Side-chain substitutions in a nanobody against a phage head-tail adapter protein

The surface covered by this nanobody was a patch of strands and adjoining loops on a phage head-tail adapter protein from Bacillota. It mixed hydrophobic side chains with aspartates and histidines. All structures and effects described here were computed, with each outcome resting on a score for the predicted interface, and none was confirmed by experiment.

Target sequence: MINDLLNQDCFIIKTVRDSYGDYIQGDPIHTDCRTSEKFENVKNKAGEEVVSSLRFWLPKDVDINEKNLTDTLIRYHDKDYSIISMQNRIDLMGETLFKVVYV

Starting nanobody sequence: QVQLQESGGGLVQPGGSLRLSCAASGFTFSSFAMYWVRQAPEKGLEWVSTISRKGDMTYYKDSVKGRFTVSRDNAKNTLYLQMNSLKPEDAAQYYCARDKTPGSSSEPFGYRGQGTQVTVSS

Co-folded model of the target and the binder:
Amino acid sequence: MINDLLNQDCFIIKTVRDSYGDYIQGDPIHTDCRTSEKFENVKNKAGEEVVSSLRFWLPKDVDINEKNLTDTLIRYHDKDYSIISMQNRIDLMGETLFKVVYV
Amino acid sequence: QVQLQESGGGLVQPGGSLRLSCAASGFTFSSFAMYWVRQAPEKGLEWVSTISRKGDMTYYKDSVKGRFTVSRDNAKNTLYLQMNSLKPEDAAQYYCARDKTPGSSSEPFGYRGQGTQVTVSS
């Protein structure tokens, strides 16, 4: 039901440092998504208001959480987006339905 | 029930071309992004290319960009990899792959066929 609303494609890229300390991007791994272009003021982890450009709804099991925002990019079409913030959206029973990611 | 069957490999001289095919069955092909991966002897599995469900987004490992083209025909349940300007370092067993756990990226290459061998020698 909720996954039927995630009818677009985006790609999750993990970034790591190699053995020489250089930044490298991992392989782009597909996930279902839904996105909208919406310029919203959101707060980053430092409490600063930042203007996001896109909002992504993602499956609850995607490997994006508060600990890995800076190590994770979302690729959509020709652009890689850094993540500003994320939220778990929950049902009335407290179970996560999906993730919302602001970039 | 997921079945993937690669074909089109062979022996080619450096600079040559091959076109790989992957026949898919046992699942709704158009509902999944697909991958090409390869494995050389005594090496790990290496990602080569990714294509979105509709085929409108394609991505390539840097070393093959400009030489390889991934495409798909959802009406025929078939994935393709056109390989041009082949180099000795491209020699490997090539697999098409599908995510085993859709939407989570935990096993992005979990379903693969038996592969098709690409050999590049002068």

Numbering is sequential along each chain and follows no antibody scheme. At the start, the binder's CDR1 loop met target H30, CDR2 lay over target D9 and F11, and CDR3 touched target I29 and D61. Framework residue W47 rested against target D27 and P28. Each trial was made on, and compared with, the best design so far, called the template.

Trial 1 made the substitution F109Y in CDR3, and the predicted effect was strongly positive. Phenylalanine had rested against target I29, whereas tyrosine formed a hydrogen bond with target D27. The added hydroxyl probably helped by giving that carboxylate a donor. This variant became the template.

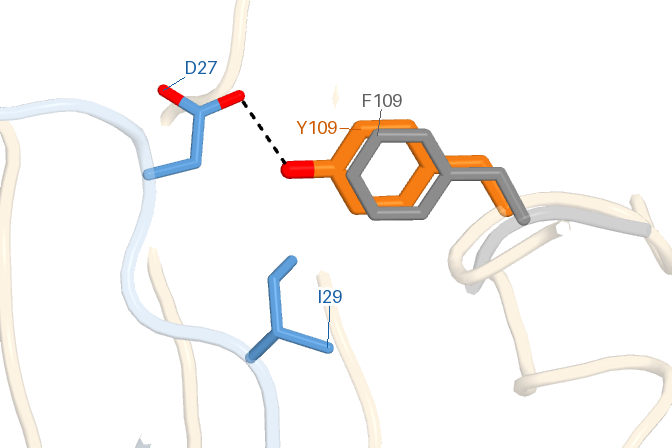
F109Y near target D27 and I29, with the old side chain in gray, the new one in orange and target residues in blue. These views use one predicted model apiece and draw its polar contacts as dashes; the discussion ignores those that don't recur across predictions.

Trial 2, Y35S+Y109H, was far inferior by the score. In the template, Y35 in CDR1 hydrogen-bonded to the backbone of target H30, and Y109 to target D27. The variant could not be placed reliably on the target. Shorter side chains may have missed both partners, though their effects could not be separated.

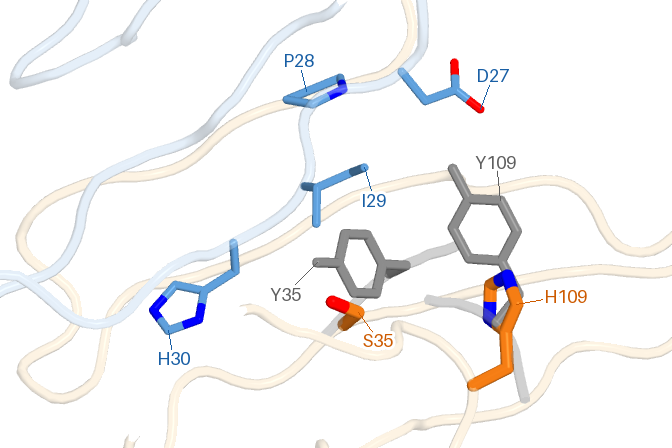
Y35S+Y109H with target D27, P28, I29 and H30.

Trial 3 combined T50I+Y59W in CDR2, with a negative predicted effect. Isoleucine kept threonine's contact with target F11. Tryptophan lay against target D9 and F11, but lacked tyrosine's contact with target R75 and its hydrogen bond to the H77 backbone. The binder shifted, perhaps to accommodate the larger ring, and its S52 and R53 also lost contacts.

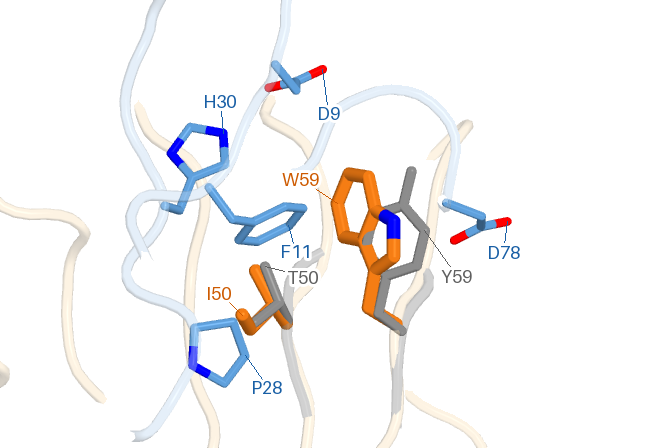
T50I+Y59W near target D9, F11 and P28, with the old binder laid onto the new pose.

In trial 4, T50Y+Y59F proved far inferior by the score. No dependable binding geometry emerged. A large ring at position 50 could have crowded target F11, while phenylalanine at 59 had no hydroxyl to offer the backbone of target H77.

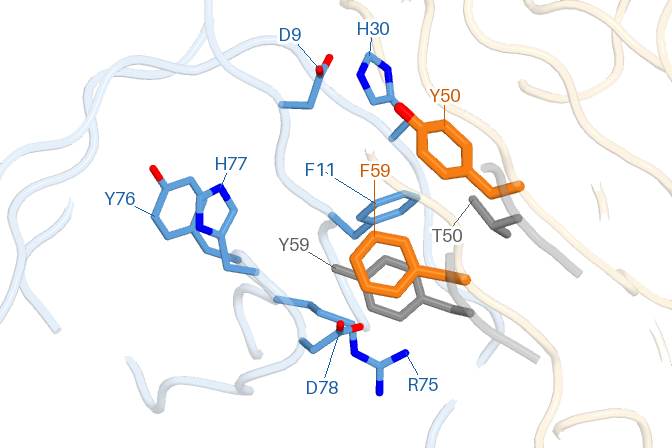
T50Y+Y59F beside target F11, R75 and H77.

Trial 5 introduced T50W+Y109N, and the predicted effect was strongly negative. The binder's placement was too uncertain for contacts to be read. Plausibly, tryptophan was too bulky beside target F11, asparagine was too short to reach target D27, or both.

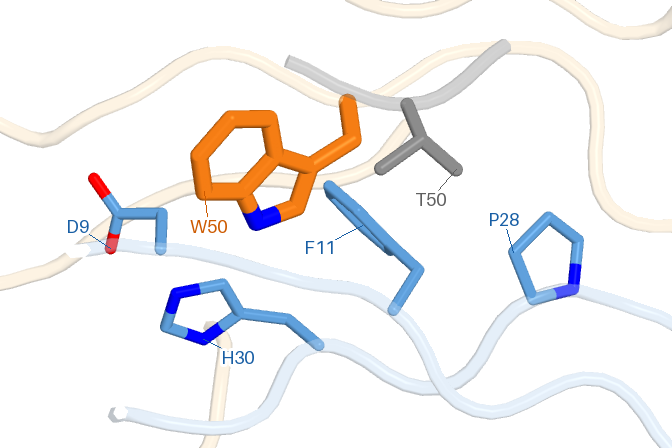
T50W with target D9, F11, P28 and H30.

Y35L stood alone in trial 6 and had a large negative predicted effect. Leucine could not supply tyrosine's hydrogen bond to the backbone of target H30, and the prediction settled on no reliable complex. This suggested a need for tyrosine's hydroxyl, its ring, or both.

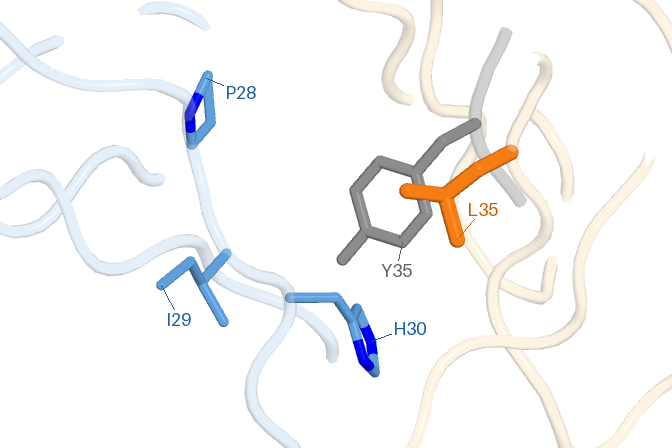
Y35L next to target P28, I29 and H30.

Trial 7 changed CDR3 by P108V+Y109I and was much inferior by the score. Proline had lain against target I29 and tyrosine had bonded to target D27, but the variant's position was unresolved. Valine may have loosened a loop that proline restrained, and isoleucine offered no side-chain donor.

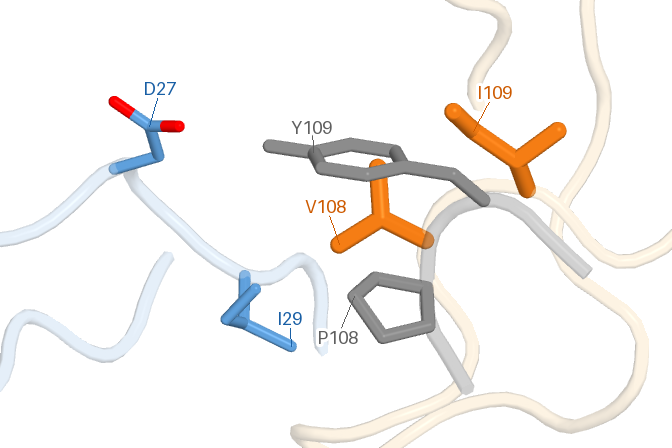
P108V+Y109I with target D27 and I29.

For trial 8, R53S in CDR2, the predicted effect was roughly neutral. Arginine had formed salt bridges with target D9 and D32 and a hydrogen bond to the Q8 backbone. Serine instead hydrogen-bonded to target D9 through both its backbone and its side chain, which apparently compensated for the lost charge. The template kept R53.

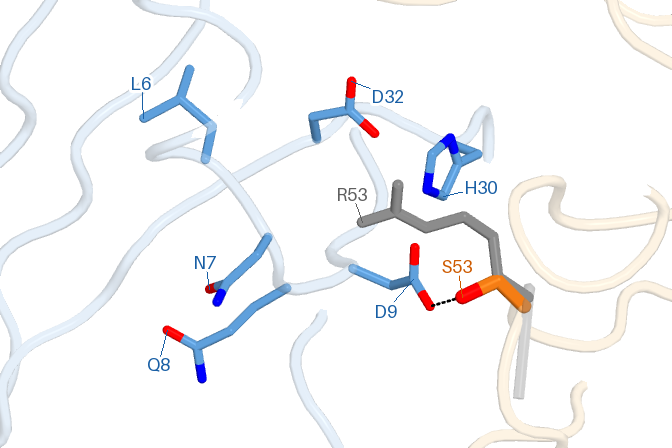
R53S near target Q8, D9 and D32.

Trial 9 placed A33N in CDR1, with a strongly negative predicted effect. Alanine's methyl group had sat against target H30, and with asparagine no trustworthy arrangement was found. The site may have been too tight for a larger, polar group.

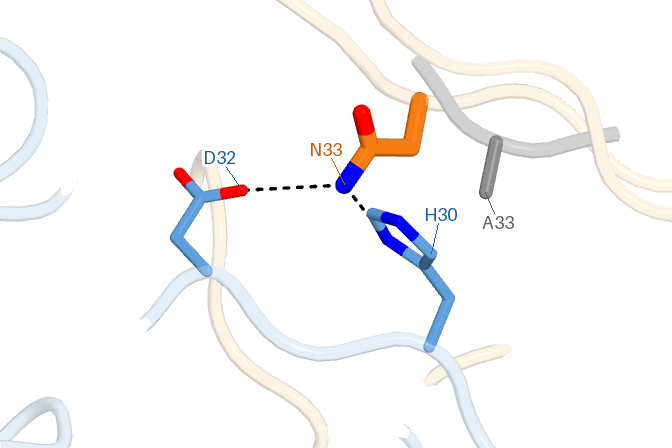
A33N beside target H30 and D32.

A33V, in trial 10, was inferior by the score. Valine kept the contact with target H30 and added one with F11, but binder S52 lost target F11 and binder S105 lost target I29. The branched side chain seemed to gain its contact at the expense of packing elsewhere.

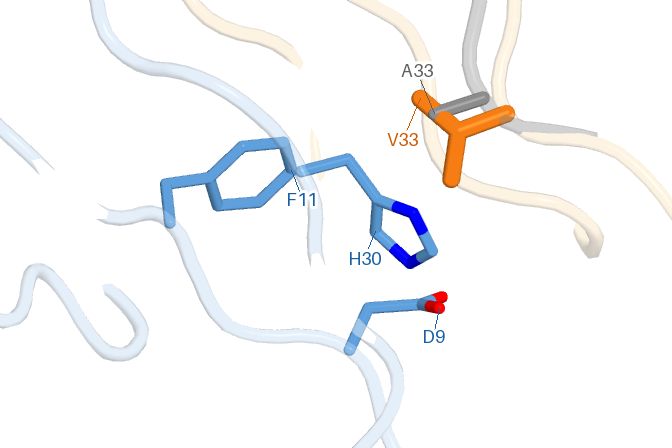
A33V with target D9, F11 and H30.

Trial 11 made R53N, and the predicted effect was large and negative. Asparagine only grazed target D9, replacing none of arginine's salt bridges, and neighbouring S52 came away from target D9 and F11. New contacts from binder Y59 and Y109 did not offset this. Since serine had been tolerated, the likely problem was a failure to engage D9, more than the loss of charge.

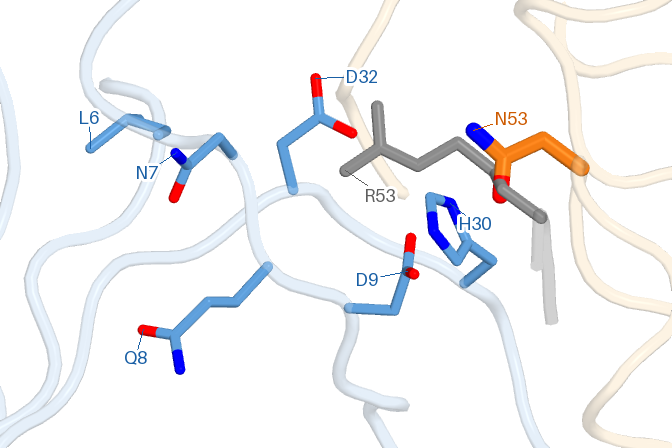
R53N near target Q8, D9 and D32.

Trial 12 paired S105P+G110A in CDR3 and was superior by the score. Proline retained serine's contact with target I29 and also reached T31, while position 110 had no consistent target contact before or after. Nearby, binder G103 gained a backbone-to-backbone hydrogen bond with target D32, and binder S104 settled against target P59. Both substitutions restrict backbone motion and may have steadied the loop, so neither could take sole credit. The pair joined F109Y in the template.

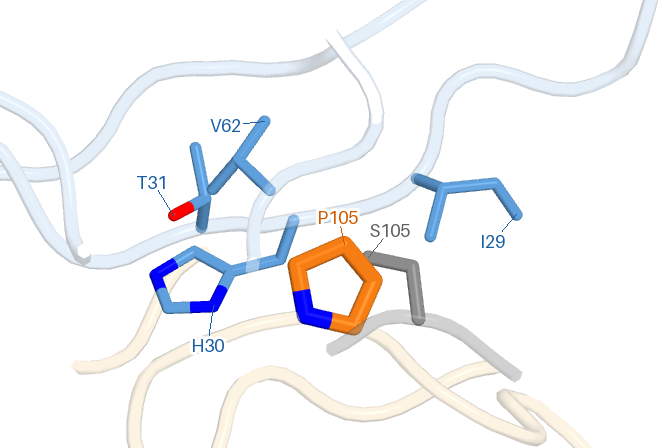
S105P with target I29, H30, T31 and V62.

The predicted effect of trial 13, Y35N+Y59F, was strongly negative. Y35 had touched target I29 and bonded to the H30 backbone, whereas asparagine made no lasting contact. F59 still lay against target F11 and R75 but lost the bond to the H77 backbone. Binder T50 and G103 also lost hydrogen bonds, suggesting that the disturbance spread.

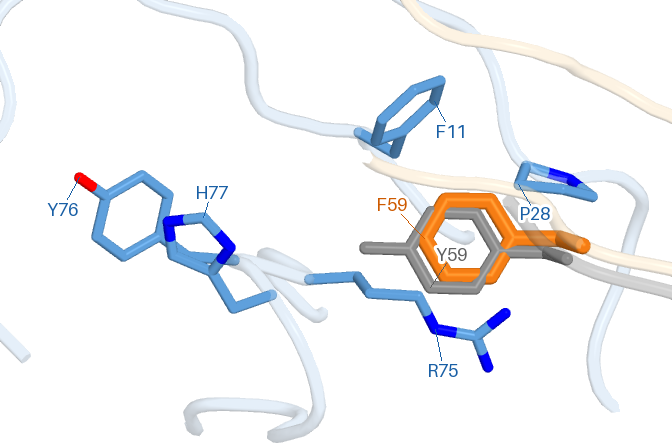
Y59F beside target F11, R75 and H77.

Trial 14, E107G in CDR3, came out far inferior by the score. Neither residue touched the target consistently, so direct contacts did not explain the result. However, binder G103 traded its hydrogen bonds with target T31 and D32 for one with D61. A flexible glycine may have let the loop rearrange.

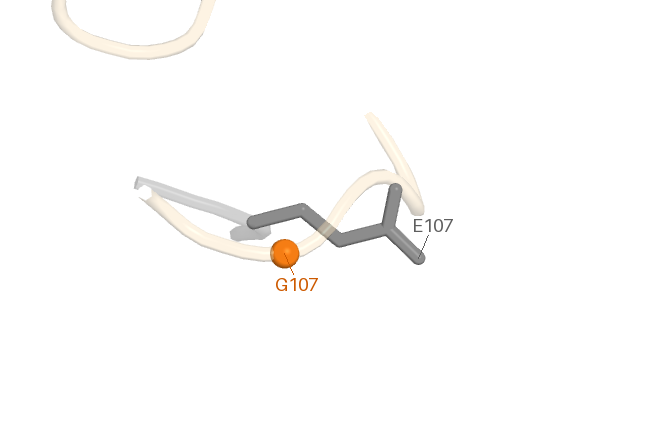
E107G, with no target residue close enough to be drawn.

In trial 15, T50F+G103L had a large negative predicted effect. Phenylalanine met target F11 and H30 but gave up threonine's hydrogen bond to the P28 backbone. Leucine merely brushed target D61, where glycine had bonded to T31 and D32. The binder shifted, and its A33, Y35 and S52 lost packing contacts, consistent with excess bulk at either substituted site.

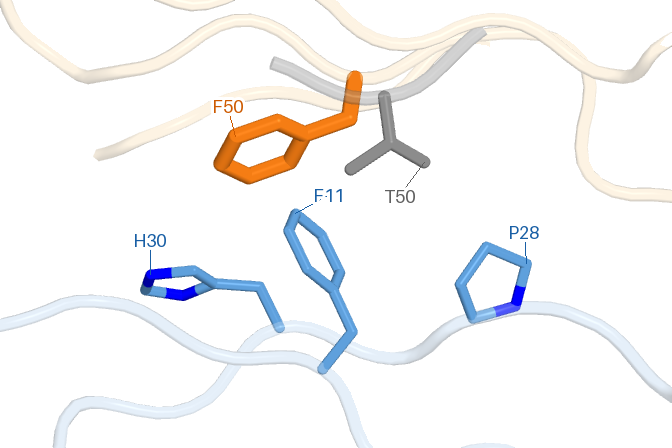
T50F with target F11, P28 and H30.

Trial 16, S104N+P105H, was inferior by the score. Asparagine lost serine's contact with target P59 and only skimmed I29 and D61. Histidine kept target I29, reached K14 and bonded to the I12 backbone, but left T31, as did binder G103. The new contacts apparently did not repay the loss around T31.

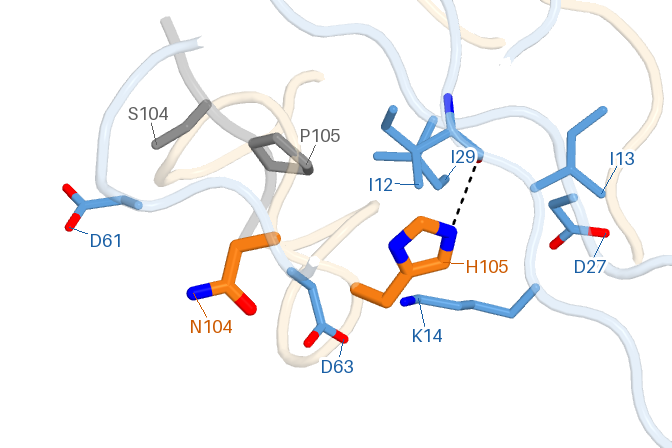
S104N+P105H near target I12, K14, I29 and D61, with the old binder laid onto the new pose.

Trial 17 made A33E, and the predicted effect was strongly negative. Alanine had fitted against target H30, but glutamate left the complex poorly defined. Its charge may have clashed with nearby target aspartates, although greater size was the feature it shared with asparagine and valine.

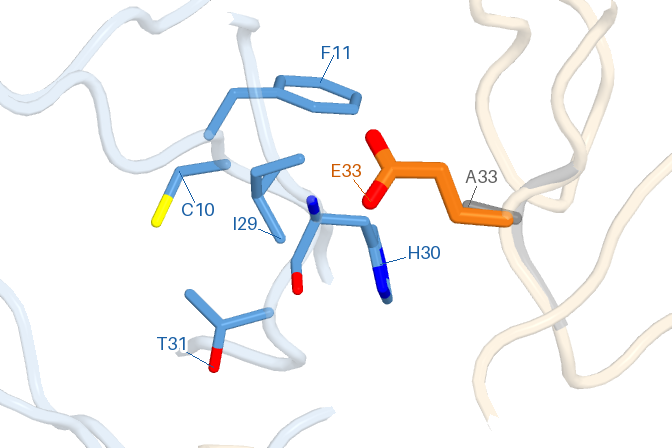
A33E near target F11, H30 and T31, with the variant laid onto the earlier design's pose.

The best design of the series was the template from trial 12, carrying S105P+F109Y+G110A. It was far superior to the start by the score, and its interface was predicted with confidence.

Final nanobody sequence: QVQLQESGGGLVQPGGSLRLSCAASGFTFSSFAMYWVRQAPEKGLEWVSTISRKGDMTYYKDSVKGRFTVSRDNAKNTLYLQMNSLKPEDAAQYYCARDKTPGSPSEPYAYRGQGTQVTVSS

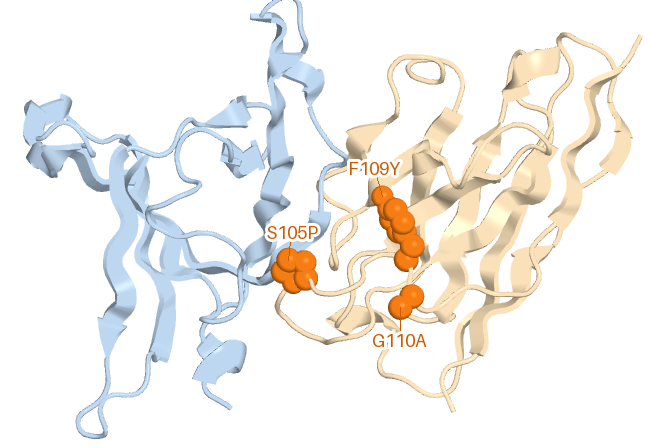
The whole final complex, with the target in pale blue, the binder in pale orange and side chains that differ from the start as orange spheres.

Overall, the predictions favored a binder that covered target F11, I29 and H30 while hydrogen-bonding to the surrounding backbone and aspartates. Tyrosine suited binder positions 35, 59 and 109, where it reached the target's H30 backbone, H77 backbone and D27, respectively. Position 53 called for a side chain able to engage target D9, as arginine and serine did. Small residues were preferred at 33 and 50, although 50 and 59 were only ever changed in combination with another substitution. In CDR3, the predictions favored P105 together with A110, with G103, E107 and P108 retained. They disfavored added bulk at 33 or 50, asparagine at 53, glycine at 107 and variants that gave up these interface tyrosines.